Nanobody substitutions against a DinI family protein

Target, a DinI family protein: MKIELAIDRMKKLPDGAIPELESELLKRLSKQFDNCQLTIKRASNDGLSVFGGDKNEVEQILQETWESADEWFY

Starting nanobody, numbered sequentially along its chain: QVQLQESGGGLVQAGGSLRLSCAASGSISGFVILGWYRQAPGKQRELVAHSYSERYTEYADSVKGRFTISRDNAKNTVYLQMNSLKPEDTAVYYCNAEKLLPGEPPLQYWGQGTQVTVSS

Folding the sequences together gives this model.
Amino acid sequence: MKIELAIDRMKKLPDGAIPELESELLKRLSKQFDNCQLTIKRASNDGLSVFGGDKNEVEQILQETWESADEWFY
Amino acid sequence: QVQLQESGGGLVQAGGSLRLSCAASGSISGFVILGWYRQAPGKQRELVAHSYSERYTEYADSVKGRFTISRDNAKNTVYLQMNSLKPEDTAVYYCNAEKLLPGEPPLQYWGQGTQVTVSS
Repeated sequence: MKIELAIDRMKKLPDGAIPELESELLKRLSKQFDNCQLTIKRASNDGLSVFGGDKNEVEQILQETWESADEWFY
Repeated sequence: QVQLQESGGGLVQAGGSLRLSCAASGSISGFVILGWYRQAPGKQRELVAHSYSERYTEYADSVKGRFTISRDNAKNTVYLQMNSLKPEDTAVYYCNAEKLLPGEPPLQYWGQGTQVTVSS
């Protein structure tokens, strides 16, 4: 399964947030899916593309991961 | 929906200290940028400090070394410790929260402000 996540570059994320998000999100995805490939980039708009999997399931994991950032990013 | 309430303002002599508190009525967990802004009479509102997380903070040059922002996510509270206060620090201080959302624009919340007056 391939996942491409674009985060709007205008969002003021702290330094190190993208690598930490990538690590945590891939860890959670790997609990449900085999052979996950995740790419996160800063772009002019937010976006999520999922290839070989259910976009809604990935989106839910992203929401849960994001909303729990104080548990894995401090 | 987050509601912000500042406290801890008041009158203090130059060289003194104050600690401002800002209580949030909703969750500030996740990617929430917490901040303090100030506005003196006849001036534009200016950034004092941002807290991106418990570890990542940013300060205006005019307050570096004197002010410290901190947050306690368990208590939904952000603090501003103000030391070595100067008359130039006299302003209304506002708490701000910017909640970052995946796939949506950030949400902005403002407190009503608390007055800080530093006498010479």

All structures and changes in binding described here are predictions, not measurements.

1. Y52F removes the hydroxyl from CDR2 Tyr52, which rests against the target's Lys12 and Pro14. The variant ranks higher than the start and becomes the best design so far. Phe52 keeps both contacts, suggesting that the ring makes them, and the binder's Glu98 now also leans on Lys12.

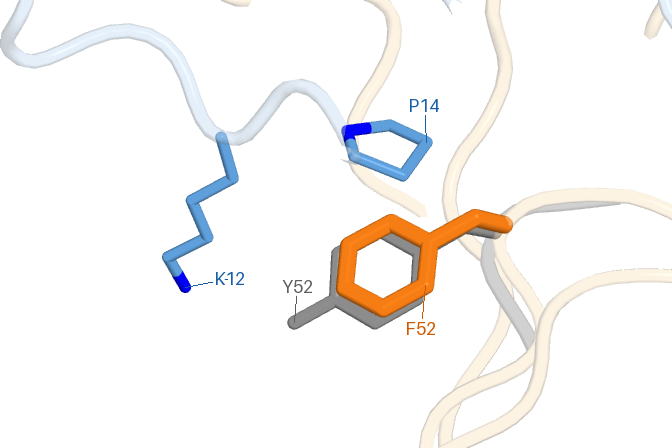
Y52F beside target Lys12 and Pro14, with the old side chain gray, the new one orange and target residues blue. Dashes in these pictures mark polar contacts in a single prediction; the discussion ignores those that don't recur across predictions.

2. S53G strips a CDR2 side chain that touches target Phe73 and Tyr74, while K99P replaces the CDR3 lysine that forms a salt bridge with target Glu67. Together they are predicted to impair binding severely. No reliable docking emerges. The lost charge pair or proline's backbone restriction could be responsible, as could the glycine.

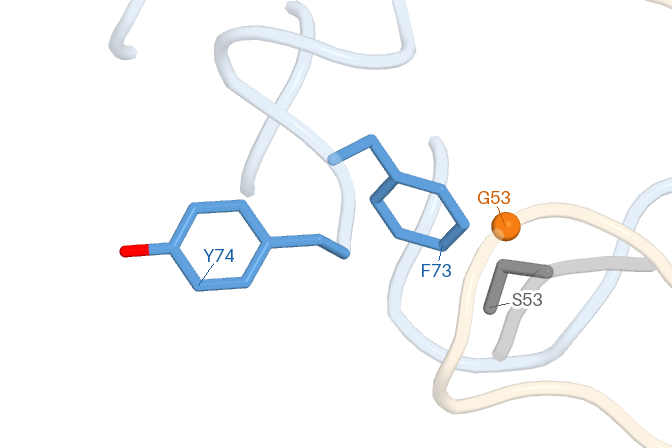
S53G with target Phe73 and Tyr74.

3. H50Y and E98Y put tyrosines around target Lys12, which binder His50 grazes and Glu98 holds in a salt bridge. This variant ranks far worse, and its placement is uncertain. Trading the lysine's charge partner for bulky rings is a plausible cause, though the substitutions cannot be separated.

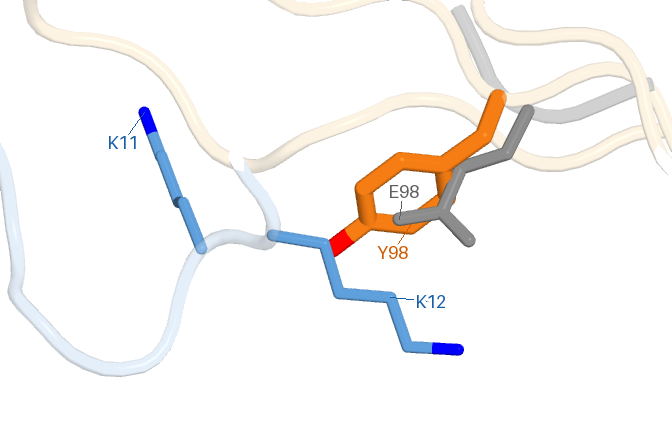
E98Y near target Lys11 and Lys12.

4. F31Q changes CDR1 Phe31, which nestles among target Leu13, Ala17, Trp66, Ala69, Trp72 and Phe73, and K99R alters the partner of target Glu67. A much weaker binder is expected, with no dependable model of the complex. Arginine keeps the charge, so I would suspect the polar glutamine in a hydrophobic pocket, although neither is tested alone.

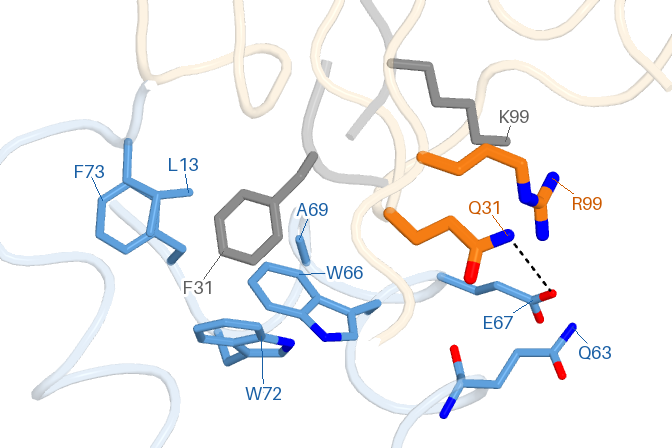
F31Q and K99R with target residues including Leu13, Trp66, Glu67 and Phe73.

5. P102S acts alone on the CDR3 proline lying against target Leu62 and Trp66. The variant ranks far lower and cannot be placed with confidence. Small, polar serine probably covers this hydrophobic surface poorly.

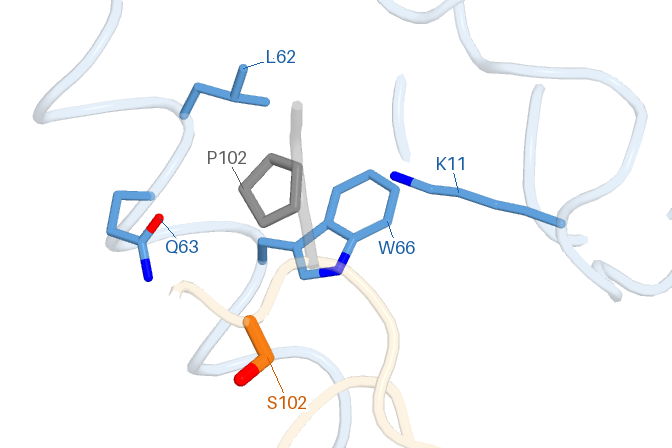
P102S, laid onto the earlier design's pose, with target Lys11, Leu62, Gln63 and Trp66.

6. F31I puts a branched aliphatic residue in Phe31's pocket, and K99V removes the charge facing target Glu67. The pair ranks worse. Ile31 still reaches target Leu13, Trp66 and Phe73 but loses Ala17, Ala69 and Trp72, while Val99 has no lasting partner. Both the emptier pocket and the missing salt bridge may contribute.

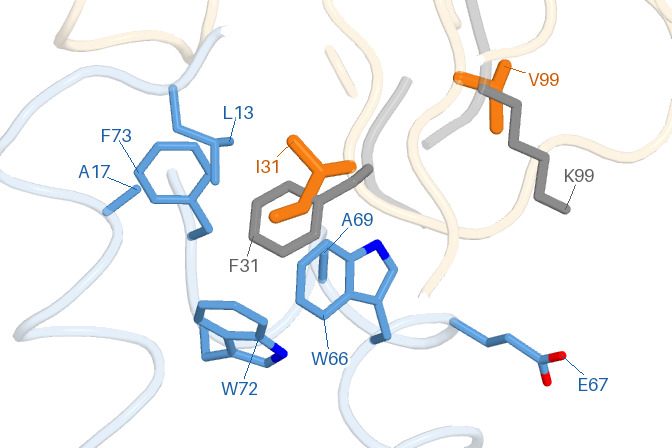
F31I and K99V with target residues including Leu13, Trp66, Glu67 and Trp72.

7. S29A changes a CDR1 serine that only brushes target Glu67, and F52L replaces the ring against target Lys12 and Pro14. Predicted binding is greatly impaired. Ala29 remains marginal, Leu52 trades Lys12 for Phe73, and binder Ser53 loses target Tyr74. CDR2 seems to sit differently, but these modest shifts hardly explain so large a drop.

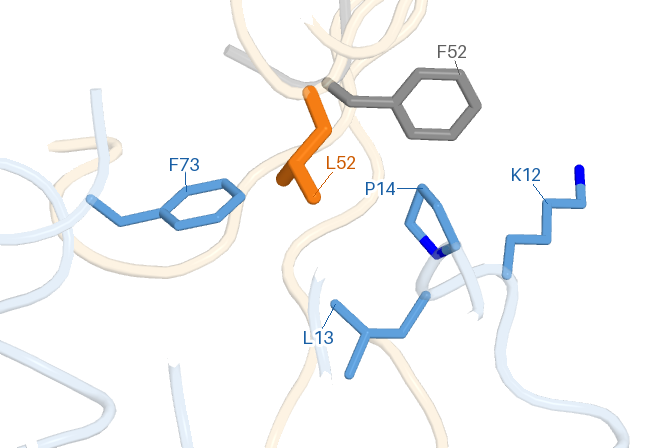
F52L with target Lys12, Leu13, Pro14 and Phe73.

8. F31Y adds a hydroxyl to the ring in the target's hydrophobic pocket, and P102S again replaces the proline on target Leu62 and Trp66. The variant ranks far lower, with no trustworthy docking. P102S did that alone, so we learn little about Tyr31.

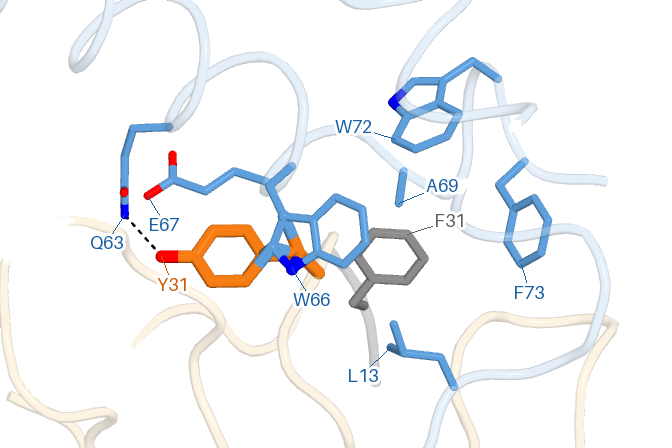
F31Y with target residues including Leu13, Trp66, Trp72 and Phe73.

9. P102W enlarges the residue on target Leu62 and Trp66, while E104G removes the side chain of a CDR3 residue whose backbone hydrogen-bonds to target Lys11. This is expected to be a stronger binder, and both substitutions carry forward. Trp102 retains proline's contacts and extends to target Leu5, Asp46, Gly47, Leu48 and Glu59, while Gly104 keeps the backbone bond. The indole's broader coverage is the likeliest explanation, although glycine may help the loop adjust.

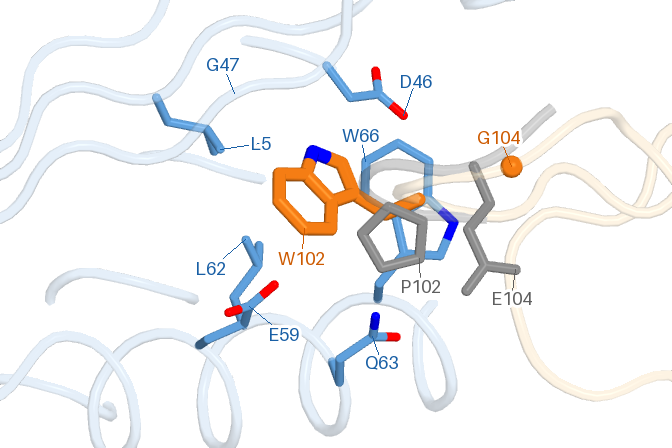
P102W and E104G with target residues including Leu5, Asp46, Leu62 and Trp66.

10. S29G trims the serine at the edge of target Glu67 and Asp70, and F52Y restores the hydroxyl to the ring on target Lys12 and Pro14. The variant ranks better and is now the best design so far. Contacts at both positions are unchanged and do not explain the gain. Glycine might let CDR1 settle more easily, or tyrosine might suit this background better than the original one.

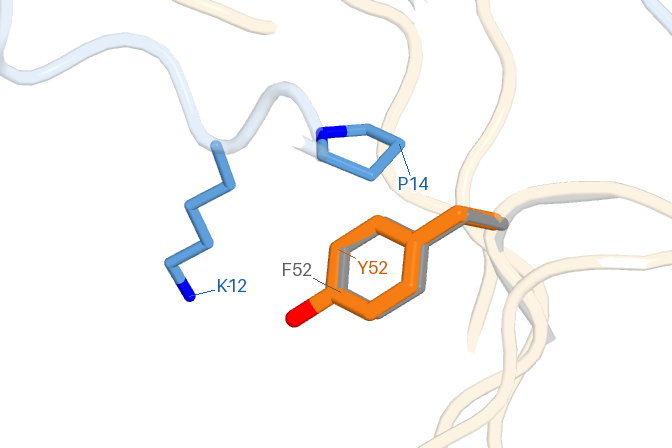
F52Y with target Lys12 and Pro14.

11. S53G removes the serine side chain against target Phe73 and Tyr74. R55T shortens a CDR2 arginine that pairs with target Glu20, lies along Tyr74 and hydrogen-bonds to its backbone. The combination is predicted to impair binding. Neither new residue keeps a steady contact, so CDR2 probably loses much of its grip on the target's C-terminal end.

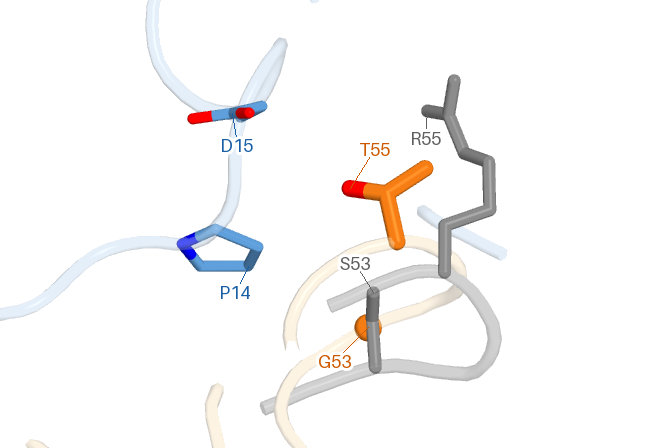
R55T and S53G near target Pro14 and Asp15, with the old binder laid onto the new pose.

12. G30S and G103K add side chains to two glycines that hydrogen-bond through their backbones, CDR1 Gly30 to target Glu67 and Asp70, and CDR3 Gly103 to target Asp46. The result ranks far worse. Ser30 touches target Trp66 and Glu67, and Lys103 forms a salt bridge with Glu59, but the backbone bonds disappear, as does binder Arg55's bridge to target Glu20. One or both sites may need glycine's close approach.

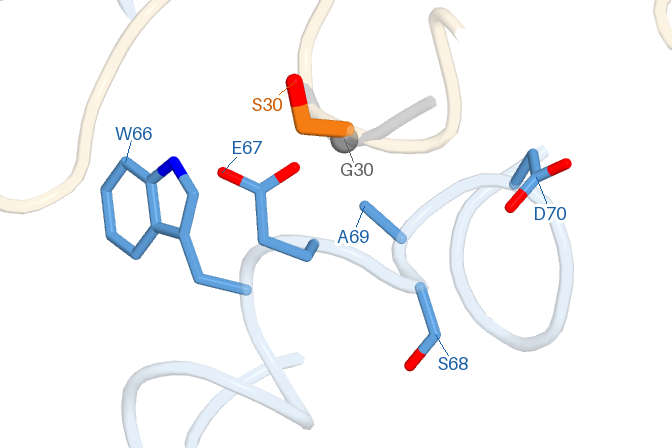
G30S with target Trp66, Glu67, Ser68, Ala69 and Asp70.

13. S53Y enlarges the serine beside target Phe73 and Tyr74, and Y56R replaces a CDR2 ring covering target Pro14, Gly16 and Phe73. The variant is expected to be a far weaker binder. Tyr53 touches only Pro14, Arg56 finds no stable partner, and binder Ile33 and Tyr52 leave target Lys12. These scattered losses suggest that the nanobody has shifted.

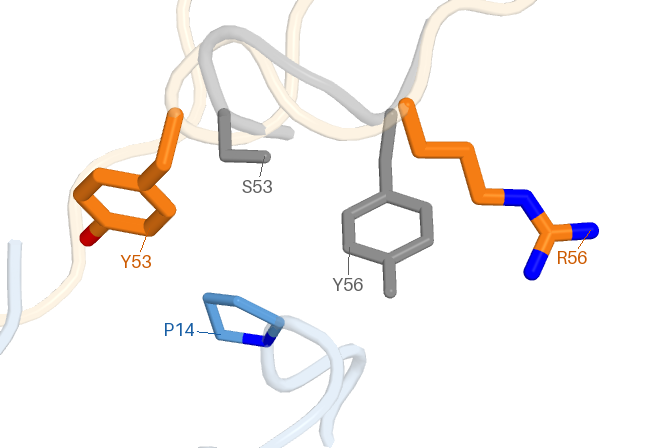
Y56R and S53Y near target Pro14, with the old binder laid onto the new pose.

14. G30T replaces the glycine bonded to target Glu67 and Asp70, while L100R changes a CDR3 leucine that touches target Leu13 and hydrogen-bonds through its backbone to Trp66. The pair ranks much lower. Thr30 meets Ala69 and Asp70 without glycine's hydrogen bonds. Arg100 keeps the Trp66 bond but leaves Leu13 for Lys11 and Lys12, where like charges may be unfavorable. Either substitution could account for the drop.

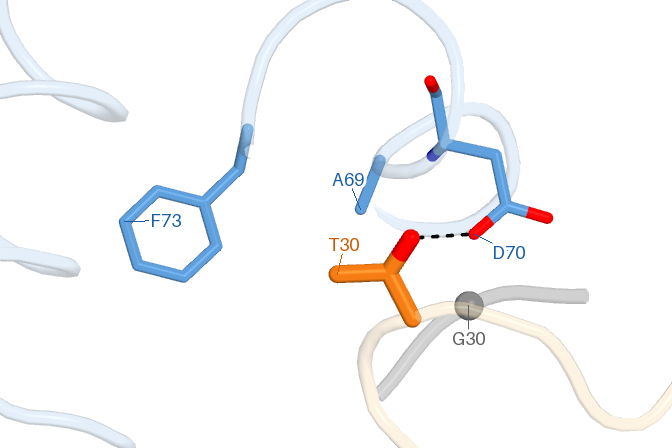
G30T with target Ala69, Asp70 and Phe73, with the old binder laid onto the new pose.

15. Y52L replaces the ring on target Lys12 and Pro14, and L101V shortens a CDR3 residue whose backbone bonds to target Lys11. The ranking is about the same, and neither is kept. Val101 preserves its bond, and Leu52 again swaps Lys12 for Phe73, while binder Leu100 picks up Lys12. So position 52 need not be aromatic here, which cautions against blaming leucine alone in variant 7.

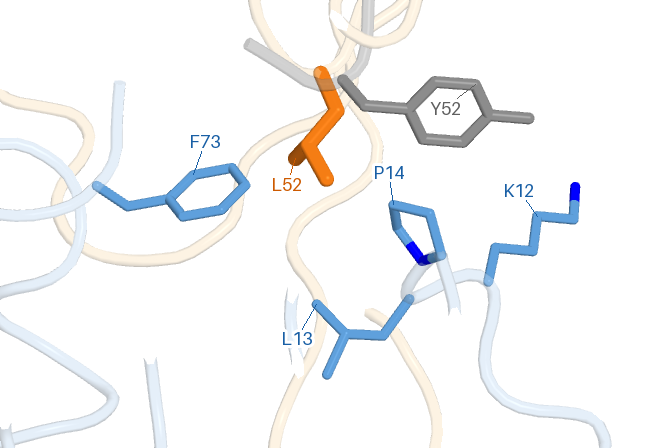
Y52L with target Lys12, Leu13, Pro14 and Phe73.

16. G104L adds bulk where the binder's backbone hydrogen-bonds to target Lys11. Predicted binding is essentially unchanged, and glycine stays. The bond survives with leucine, as with glutamate and glycine, so the side chain probably matters little.

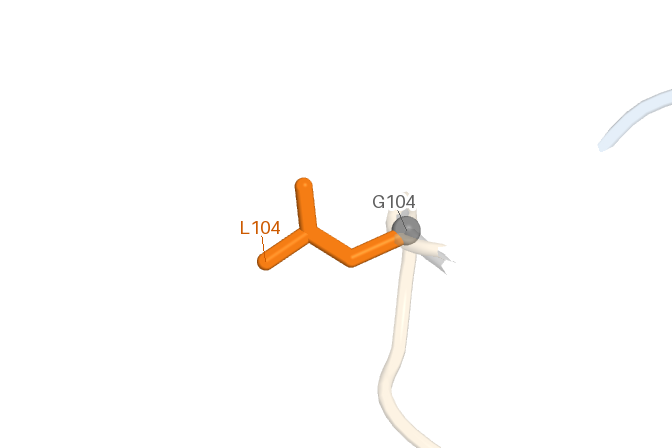
G104L, with no target residue close enough to be drawn.

17. F31L removes the ring from the pocket around target Leu13 and Trp66, and Y56R removes the one over target Pro14, Gly16 and Phe73. This variant ranks lower. Leu31 loses Leu13 and Trp72. Arg56 touches Phe73 and Tyr74, bonds to the backbones of Asp15 and Tyr74, and pairs with Glu20, but binder Arg55 loses its own bridge to that glutamate. The new polar contacts apparently do not repay these losses.

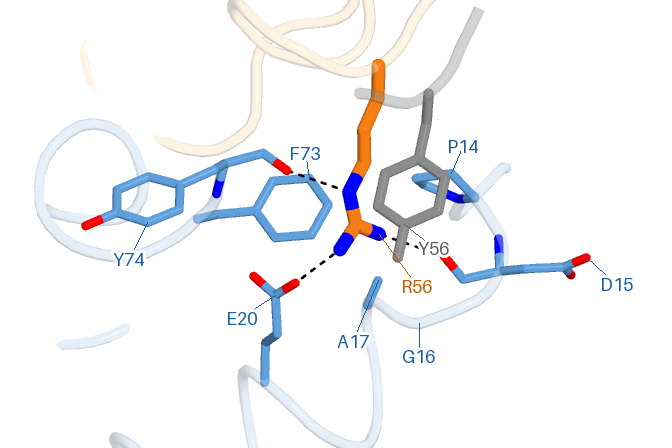
Y56R with target residues including Asp15, Glu20, Phe73 and Tyr74.

18. L101V and G103P alter CDR3 residues whose backbones bond to target Lys11 and Asp46, respectively. A weaker binder is predicted. Val101 keeps its bond, whereas Pro103 merely touches Asp46, and binder Ile33 and Tyr52 lose target Lys12. Proline has no amide hydrogen to donate, and L101V was tolerated in variant 15, so G103P is the likelier cause.

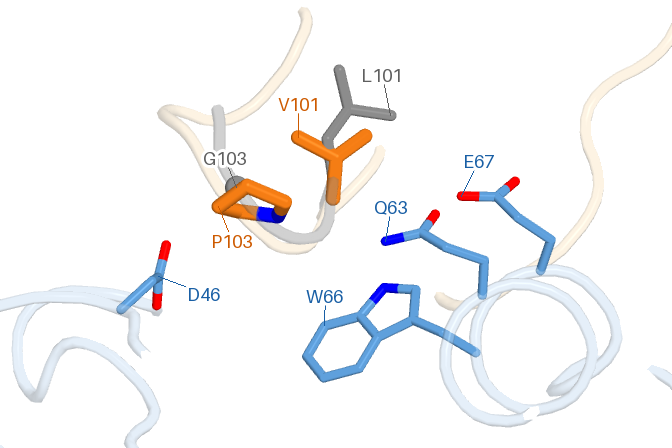
L101V and G103P with target Asp46, Gln63, Trp66 and Glu67.

19. G29Q adds a long polar side chain to the CDR1 glycine skimming target Glu67 and Asp70. It ranks about level with the best design so far and is not adopted. Gln29 makes equally faint contact, which argues against a special need for glycine here.

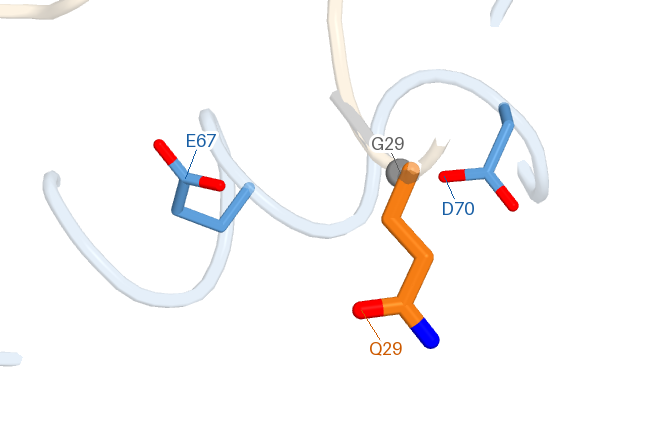
G29Q with target Glu67 and Asp70.

The best design overall is variant 10, which differs from the start by S29G, P102W and E104G. It ranks far higher than the starting nanobody, and its interface is predicted with confidence.

Final sequence: QVQLQESGGGLVQAGGSLRLSCAASGSIGGFVILGWYRQAPGKQRELVAHSYSERYTEYADSVKGRFTISRDNAKNTVYLQMNSLKPEDTAVYYCNAEKLLWGGPPLQYWGQGTQVTVSS

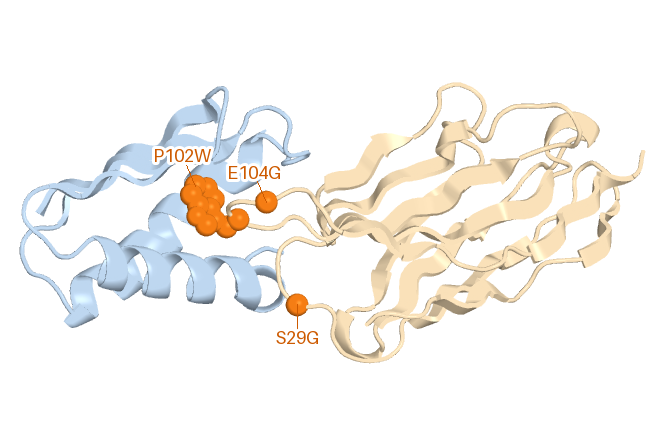
The whole final complex, target pale blue and binder pale orange, with side chains that differ from the start as orange spheres.

For this target, the predictions favor two large hydrophobic anchors around its Trp66. Binder Phe31 fills the pocket shared with target Leu13, Ala69, Trp72 and Phe73, and Trp102 spans from target Leu62 and Trp66 to Leu5, Ile7 and Gly47. Around them, the models favor a hydrophobic Leu100 against target Leu13, a small Ser53 beside Phe73 and Tyr74, and Tyr56 over Pro14. Binder Arg55, Glu98 and Lys99 supply complementary charges for target Glu20, Lys12 and Glu67.

Backbone hydrogen bonds also appear to carry the interface, favoring glycine at binder positions 30 and 103, while positions 29, 52, 101 and 104 allow some variation. The predictions argue most clearly against serine at 102. With less certainty, because the substitutions came in pairs, they also discourage smaller or polar residues at 31, side chains at 30 or 103, and removing the salt bridges.